# Side chains at the interface of a minibinder and an SRCR domain

The starting design is a helical minibinder of 88 residues that sits against the SRCR domain of human transmembrane protease serine 3, making contact mainly through its second and third helices.

Target sequence: RVGGQNAVLQVFTAASWKTMCSDDWKGHYANVACAQLGFPSYVSSDNLRVSSLEGQFREEFVSIDHLLPDDKVTALHHSVYVREGCASGHVVTLQCT

Starting design: DVFEELREEVDRAESPEEMERLGRLLRDEYRRRIQNNIRIRRRELARATGPEEAEERRGDREAIAIYQEFKERLQAVIERLARKRAAQ

Predicted structure:
């Protein structure tokens, strides 16, 4: 899902919504996210500094684990791992068609 | 393929410091990620009980099977590193 003033991408896994780190993020995963939301593709996906986030988006984070081949990823929550922060210092924003 | 890349890194490693780094990467990062994914999917599978959740259960079973295969492939890389370290 996307939320907040900047359309911050979150994934539900391990019983709560977690914010997607931009670490190793790719356009393919943006399309997967938009498809899960019921859209054919994404329009844009950008990086937002963690320091700019509303508090609710700074609580828990995930990153793509990159273990599945890209064409086999159909749901983001199957291909993420939980982390305490983003090595890039940024999170993903998402605009769908 | 990430596991082939990891195997190649193991084969290229020459110093005890490189091999120790790779050992931590394989066990503390990759193995932990795989095991946590399986644990999370098993919990989601147990929660999803109704016919309206059948597709979710199928997806979780598929993810578990895929990540179990990853676990075996990673274990092979871990054992390869252990054999290389023992040869020194």
């Amino acid at each position: 899902r996307v939320g907040g003033q900047n359309a911050v991408l979150q994934v539900f896994t391990a019983a709560s919504w977690k914010t997607m780190c931009s670490d190793d993020w790719k356009g393919h995963y943006a399309n997967v996210a938009c498809a899960q939301l019921g859209f054919p593709s994404y329009v844009s996906s950008d990086n937002l500094r963690v320091s700019s986030l509303e508090g609710q988006f700074r609580e828990e984070f995930v990153s793509i684990d990159h273990l599945l081949p890209d064409d086999k990823v159909t749901a983001l929550h199957h291909s993420v791992y939980v982390r305490e922060g983003c090595a890039s210092g940024h999170v993903v924003t998402l605009q769908c068609t | 393929d990430v596991f082939e890349e990891l195997r190649e890194e193991v084969d290229r490693a020459e110093s005890p410091e490189e091999m120790e780094r790779l050992g931590r990467l394989l066990r503390d990062e990759y193995r932990r990620r795989i095991q946590n994914n399986i644990r999370i999917r098993r919990r989601e599978l147990a929660r999803a009980t109704g016919p309206e959740e059948a597709e979710e259960r199928r997806g979780d079973r598929e993810a578990i099977a895929i990540y179990q295969e990853f676990k075996e492939r990673l274990q092979a890389v871990i054992e390869r590193l252990a054999r290389k370290r023992a040869a020194q």

Binder residues V2, Y30, I34, I66, Y67 and F70 gather around a target loop bearing L67 and L68, and binder Y67 also hydrogen-bonds to target D65. Binder N37, R41, D60 and A63 meet the target's helical H77/H78 patch, with R41 also reaching target T13. Binder I40 rests on target A14, and binder R33 on target Y81.

All structures and changes in binding described here are computational predictions, not experimental observations.

## Round 1: F3L and Y67N

Binder F3, in helix 1, grazes target L67. Binder Y67, in helix 3, lies against target D65, L67 and L68 and hydrogen-bonds to D65 and the H78 backbone. What happens when both become smaller?

Result: Predicted affinity is far lower, and the starting design remains the running best. The variant cannot be placed reliably on the target. Asparagine probably lacks the reach and surface of tyrosine, though F3L may contribute.

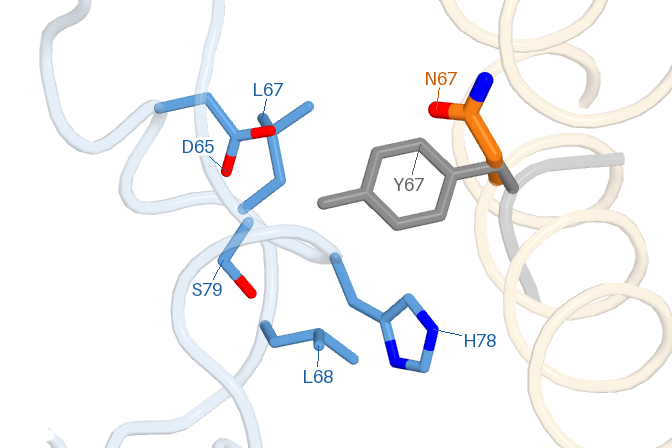
Y67N laid onto the earlier design's pose, with the old side chain gray, the new one orange, and target D65, L67, L68 and H78 blue. These views use one predicted model apiece and draw its polar contacts as dashes; a bond that most other predictions lack is treated as absent in the text.

## Round 2: E8R and E62R

Neither binder E8 in helix 1 nor E62 in helix 3 touches the target consistently. Does reversing their charges matter?

Result: The variant is expected to be a stronger binder and becomes the running best. R8 makes no lasting contact, and R62 sits near target K72, a like charge. Elsewhere, binder Y30 gains packing and a hydrogen bond with target H66, and binder R33 trades its hydrogen bond to target Y81 for a salt bridge with D65. Binder N37 loses its bond to the target's H78 backbone. The new arginines' own contacts do not explain the gain, which may be indirect.

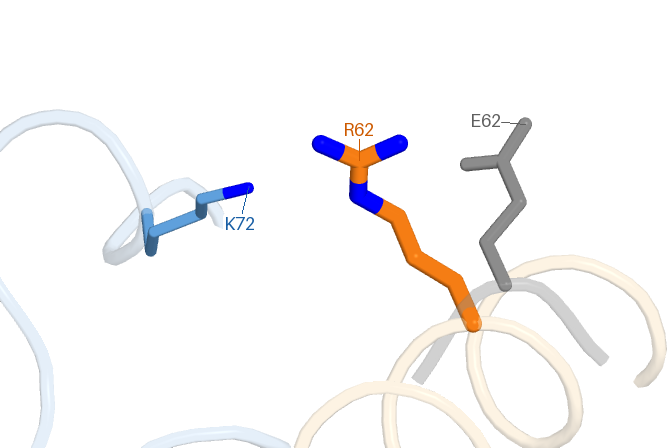
E62R beside target K72.

## Round 3: E44D and E56L

Binder E44, in helix 2, brushes target A14 and A15. Binder E56, in helix 3, rests on target H77 and hydrogen-bonds to H77 and H78. How do a shorter acid and a leucine fare?

Result: Predicted affinity is much lower than for the running best. D44 still only brushes the alanines, and L56 has no stable contact, although binder R41 gains a bond to the target's H77 backbone. Leucine may suit this polar patch poorly, or aspartate may be too short; the pair leaves this open.

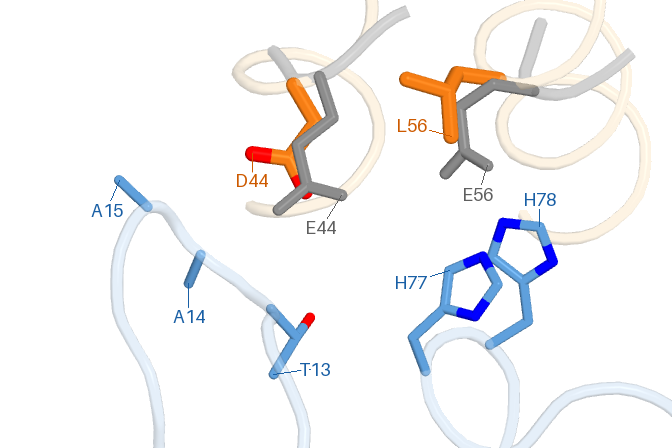
E44D and E56L with target T13, A14, A15, H77 and H78.

## Round 4: I40Y and E56R

Binder I40, in helix 2, sits on target A14, while binder E56 bonds to target H77 and H78. What follows from larger side chains at both positions?

Result: This is expected to be a far weaker binder, and it is set aside. No dependable bound arrangement emerges. Tyrosine may crowd the target's A14 loop, but this round alone cannot separate that from the charge reversal.

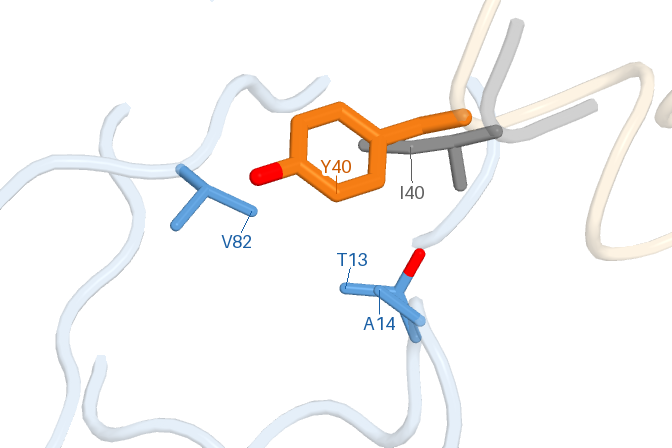
I40Y near target T13, A14 and V82.

## Round 5: I40V and R43E

Binder I40, in contact with target A14, is trimmed to valine. Binder R43, also in helix 2 but without a regular target partner, becomes glutamate. Which way does the prediction move?

Result: Predicted affinity is higher, and both substitutions join the running best. V40 keeps the contact with A14, while E43 finds no partner. A smaller side chain may fit more comfortably, or the altered charge may help; the contacts do not say which.

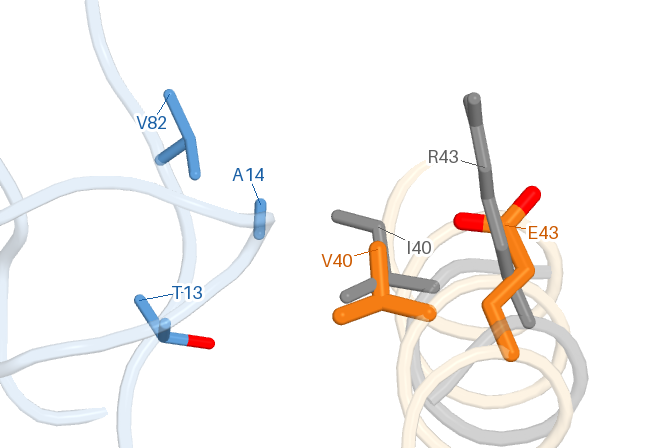
I40V and R43E with target T13, A14 and V82.

## Round 6: R41L

In helix 2, binder R41 hydrogen-bonds to target T13 and leans on H78. Can leucine take its place?

Result: A much weaker binder is expected, so R41 stays. The variant's position on the target is uncertain. This lone substitution suggests that the site needs arginine's length, charge or hydrogen bonding, all of which leucine lacks.

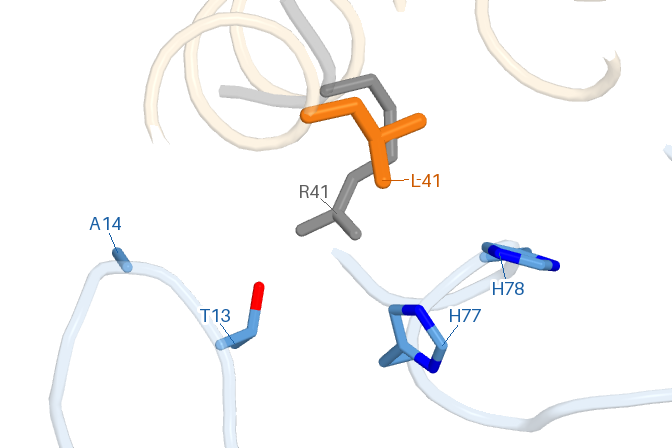
R41L among target T13, A14, H77 and H78.

## Round 7: F70L

In helix 3, binder F70 lies against target L67 and L68. Can leucine stand in for the aromatic ring?

Result: Predicted affinity is higher, and L70 is carried forward. It touches the same target leucines, so the gain plausibly reflects a better fit of its smaller, branched shape against this hydrophobic patch.

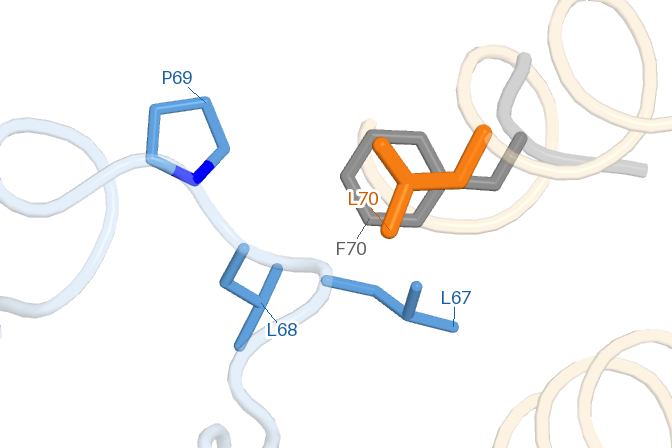
F70L beside target L67, L68 and P69.

## Round 8: E56R

In the running best, binder E56 hydrogen-bonds to target H77. What does arginine do here on its own?

Result: Predicted affinity is essentially unchanged, and E56 is retained. R56 makes no persistent contact, so the bond to H77 appears dispensable in this design. That casts suspicion on I40Y in round 4 and suggests that losing the E56 bonds may not fully explain round 3.

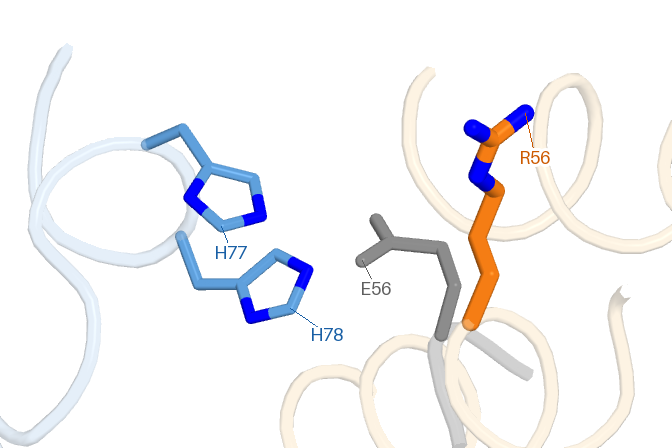
E56R near target H77 and H78.

## Round 9: A46E and L70R

Binder A46, in helix 2, has no settled target contact, while binder L70 touches target L67 and L68. What is the effect of making both charged?

Result: The variant is expected to be a weaker binder and is not kept. E46 remains unengaged. R70 hydrogen-bonds to the target's L67 backbone and lies along L68 and P69, but packing is lost between binder V2 and target H66, and between binder Y67 and target D65. The new bond may be a poor exchange for a hydrophobic fit.

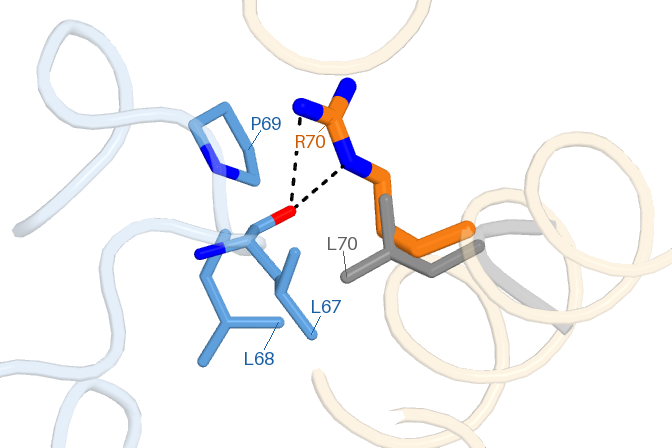
L70R beside target L67, L68 and P69.

## Round 10: Y30E and R41E

Binder Y30, in helix 2, covers target H66 and L67 and hydrogen-bonds to H66. Binder R41 bonds to target T13 and the H77 backbone while resting on H78. How does the interface respond to glutamate at both?

Result: Predicted affinity is far lower, leaving the running best in place. The modelled complex is too uncertain to assign contacts. Losing R41 is probably costly, as in round 6, and removing the tyrosine ring may add to the cost.

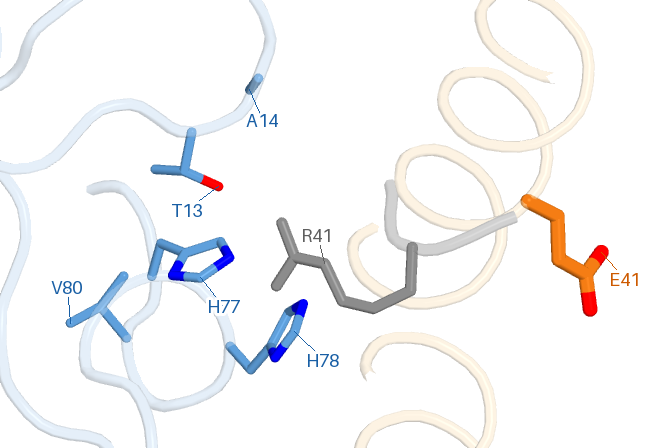
R41E laid onto the earlier design's pose, with target T13, A14, H77, H78 and V80.

## Round 11: R33I and G59S

Binder R33, in helix 2, forms a salt bridge with target D65 and lies against Y81. Binder G59, in helix 3, skims target H78. What do isoleucine and serine bring?

Result: The pair is expected to give a much weaker binder and is dropped. I33 touches D65 and Y81, while S59 still only skims H78. Binder N37 and Y67 gain bonds to the target's H78 backbone, but binder V2, F3 and Y30 lose interactions with target H66 or L67. The missing salt bridge is a likely cause.

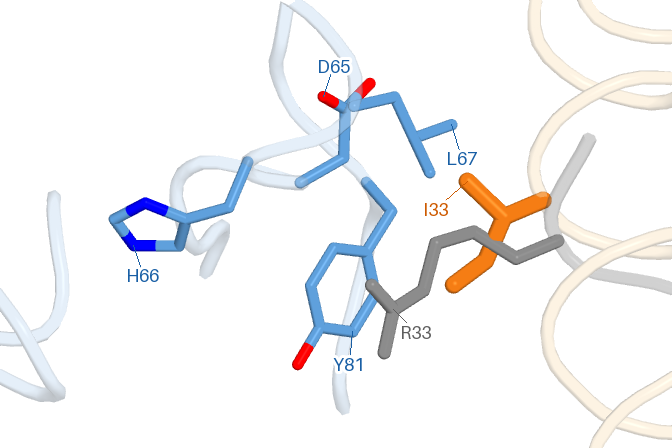
R33I with target D65, H66, L67 and Y81.

## Round 12: R33I and L70I

Binder R33, the partner of target D65 and Y81, again becomes isoleucine, as does binder L70 on the target's leucine pair. Does the different companion matter?

Result: Predicted affinity is again far lower than for the running best. I33 touches target L67, and I70 keeps the leucine contacts. Binder R32 takes over the salt bridge to D65 and the contact with Y81, but binder V2 and Y30 lose hold of target H66. Both R33I variants suggest that arginine at 33 helps align the binder with this loop.

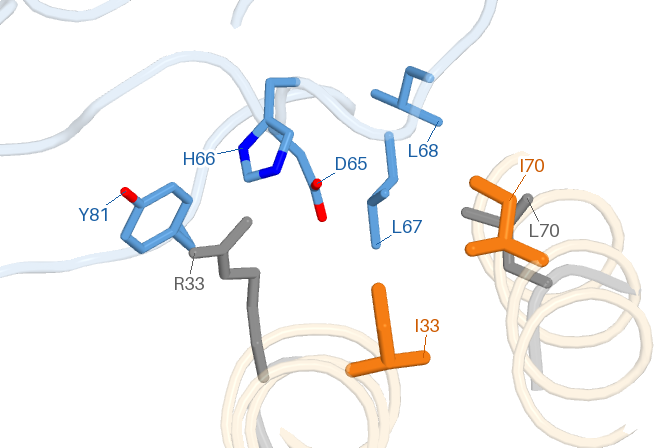
R33I and L70I with target D65, H66, L67, L68 and Y81.

## Round 13: E44M and A63E

Binder E44 now hydrogen-bonds to target T13 and the A14 backbone. Binder A63, in helix 3, sits against target H78. What if the first position loses an acid and the second gains one?

Result: A far weaker binder is predicted, and neither substitution is kept. M44 loses regular contact, while E63 still touches H78. Binder V40 loses its packing on target A14, and binder R41 and E56 lose their bonds to target T13 and H77, respectively. Methionine cannot reproduce glutamate's bonds, and the larger E63 may unsettle this region.

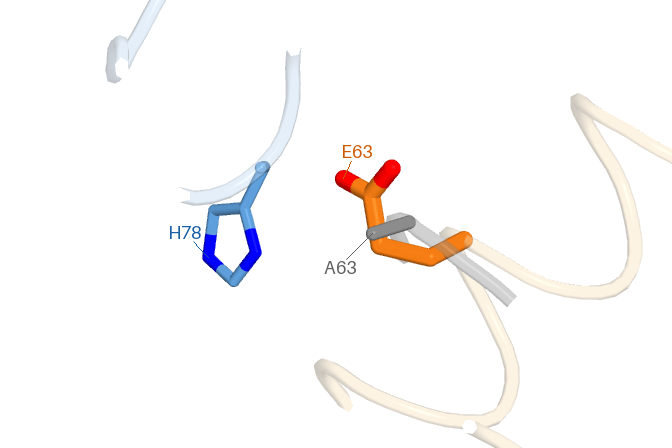
A63E beside target H78.

## Round 14: R33M and N37L

Binder R33 pairs with target D65 and touches Y81. A turn along helix 2, binder N37 lightly meets target D65, V80 and Y81. Do hydrophobic replacements suit this stretch?

Result: Predicted affinity is much lower, and the running best stands. No trustworthy placement is found. Methionine is long but uncharged, which again points to the salt bridge, although N37L could share responsibility.

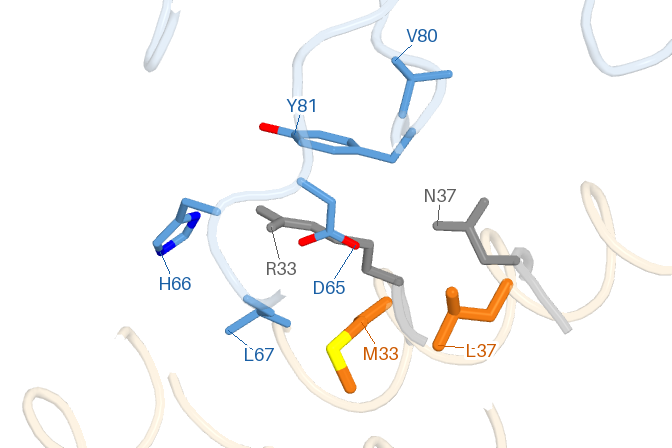
R33M and N37L with target D65, H66, L67, V80 and Y81.

## Round 15: Y30F and E56Y

Binder Y30 contacts target H66 and L67, with a hydrogen bond to H66, and binder E56 bonds to target H77. What comes of removing the hydroxyl at 30 and placing tyrosine at 56?

Result: This variant is expected to be a weaker binder than the running best. F30 preserves the packing but loses the bond. Y56 rests on H77 and bonds to the target's F12 backbone. Since position 56 tolerates arginine, the missing hydroxyl is a plausible cause, though it is not tested alone.

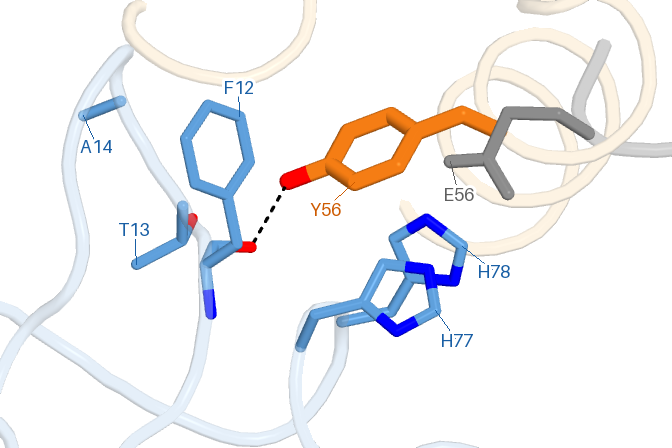
E56Y with target F12, T13, A14, H77 and H78.

## Round 16: E56Y and Y67M

Binder E56 bonds to target H77, while binder Y67 hydrogen-bonds to target D65 and lies against D65 and L68. How do tyrosine at 56 and methionine at 67 fare together?

Result: Predicted affinity is far lower, so the running best is unchanged. The variant has no well-defined place on the target. E56Y also appears in the milder loss of round 15, which suggests that removing the ring and hydroxyl of Y67 does much of the damage.

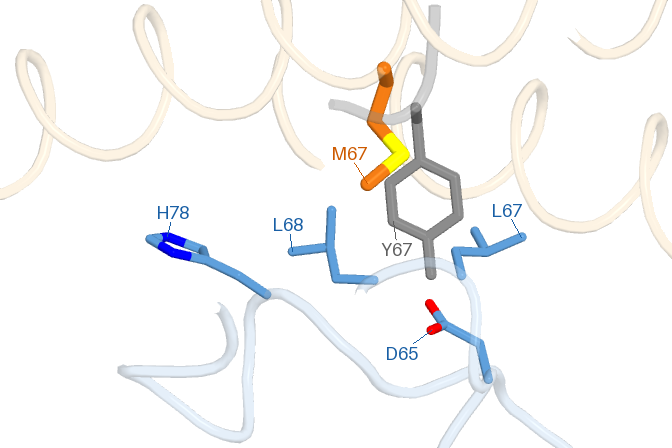
Y67M among target D65, L67, L68 and H78.

## The overall best design

The best design comes from round 7 and carries E8R, I40V, R43E, E62R and F70L. Its predicted affinity is far higher than that of the starting design, and its interface is modelled with confidence.

Final sequence: DVFEELRREVDRAESPEEMERLGRLLRDEYRRRIQNNIRVRREELARATGPEEAEERRGDRRAIAIYQELKERLQAVIERLARKRAAQ

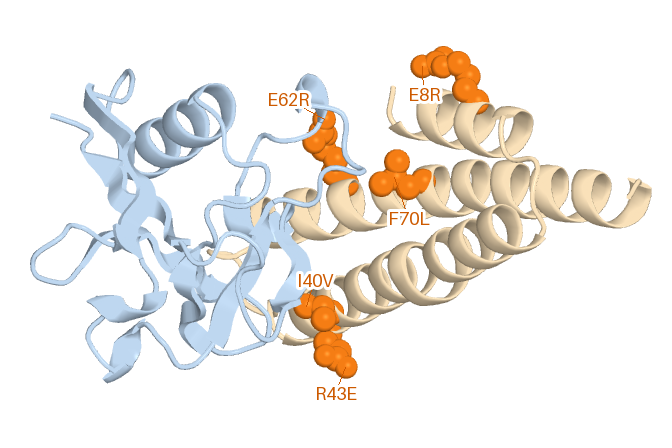
The whole final complex, with the target pale blue, the binder pale orange, and side chains that differ from the start as orange spheres.

## What this target wants from a binder

The predictions favor hydrophobic cover over target L67 and L68, supplied by binder F3, Y30, I34, Y67 and L70. At binder position 70, leucine is preferred to phenylalanine. Around this patch they favor polar partners: binder R33 and Y67 for target D65, and binder Y30 for target H66, although the evidence for these comes from paired substitutions.

Near target T13, A14, H77 and H78, the clearest preference is for arginine at binder position 41. The favored design supports it with a compact valine at 40, hydrogen-bonding acids at 44 and 60, and a small alanine at 63. Binder position 56 accepts either glutamate or arginine.

The predictions argue against making binder R33 or R41 hydrophobic and against replacing the tyrosines at 30 and 67. More tentatively, they disfavor a bulky ring at 40, a shorter or nonpolar side chain at 44, and charge at 63 or 70.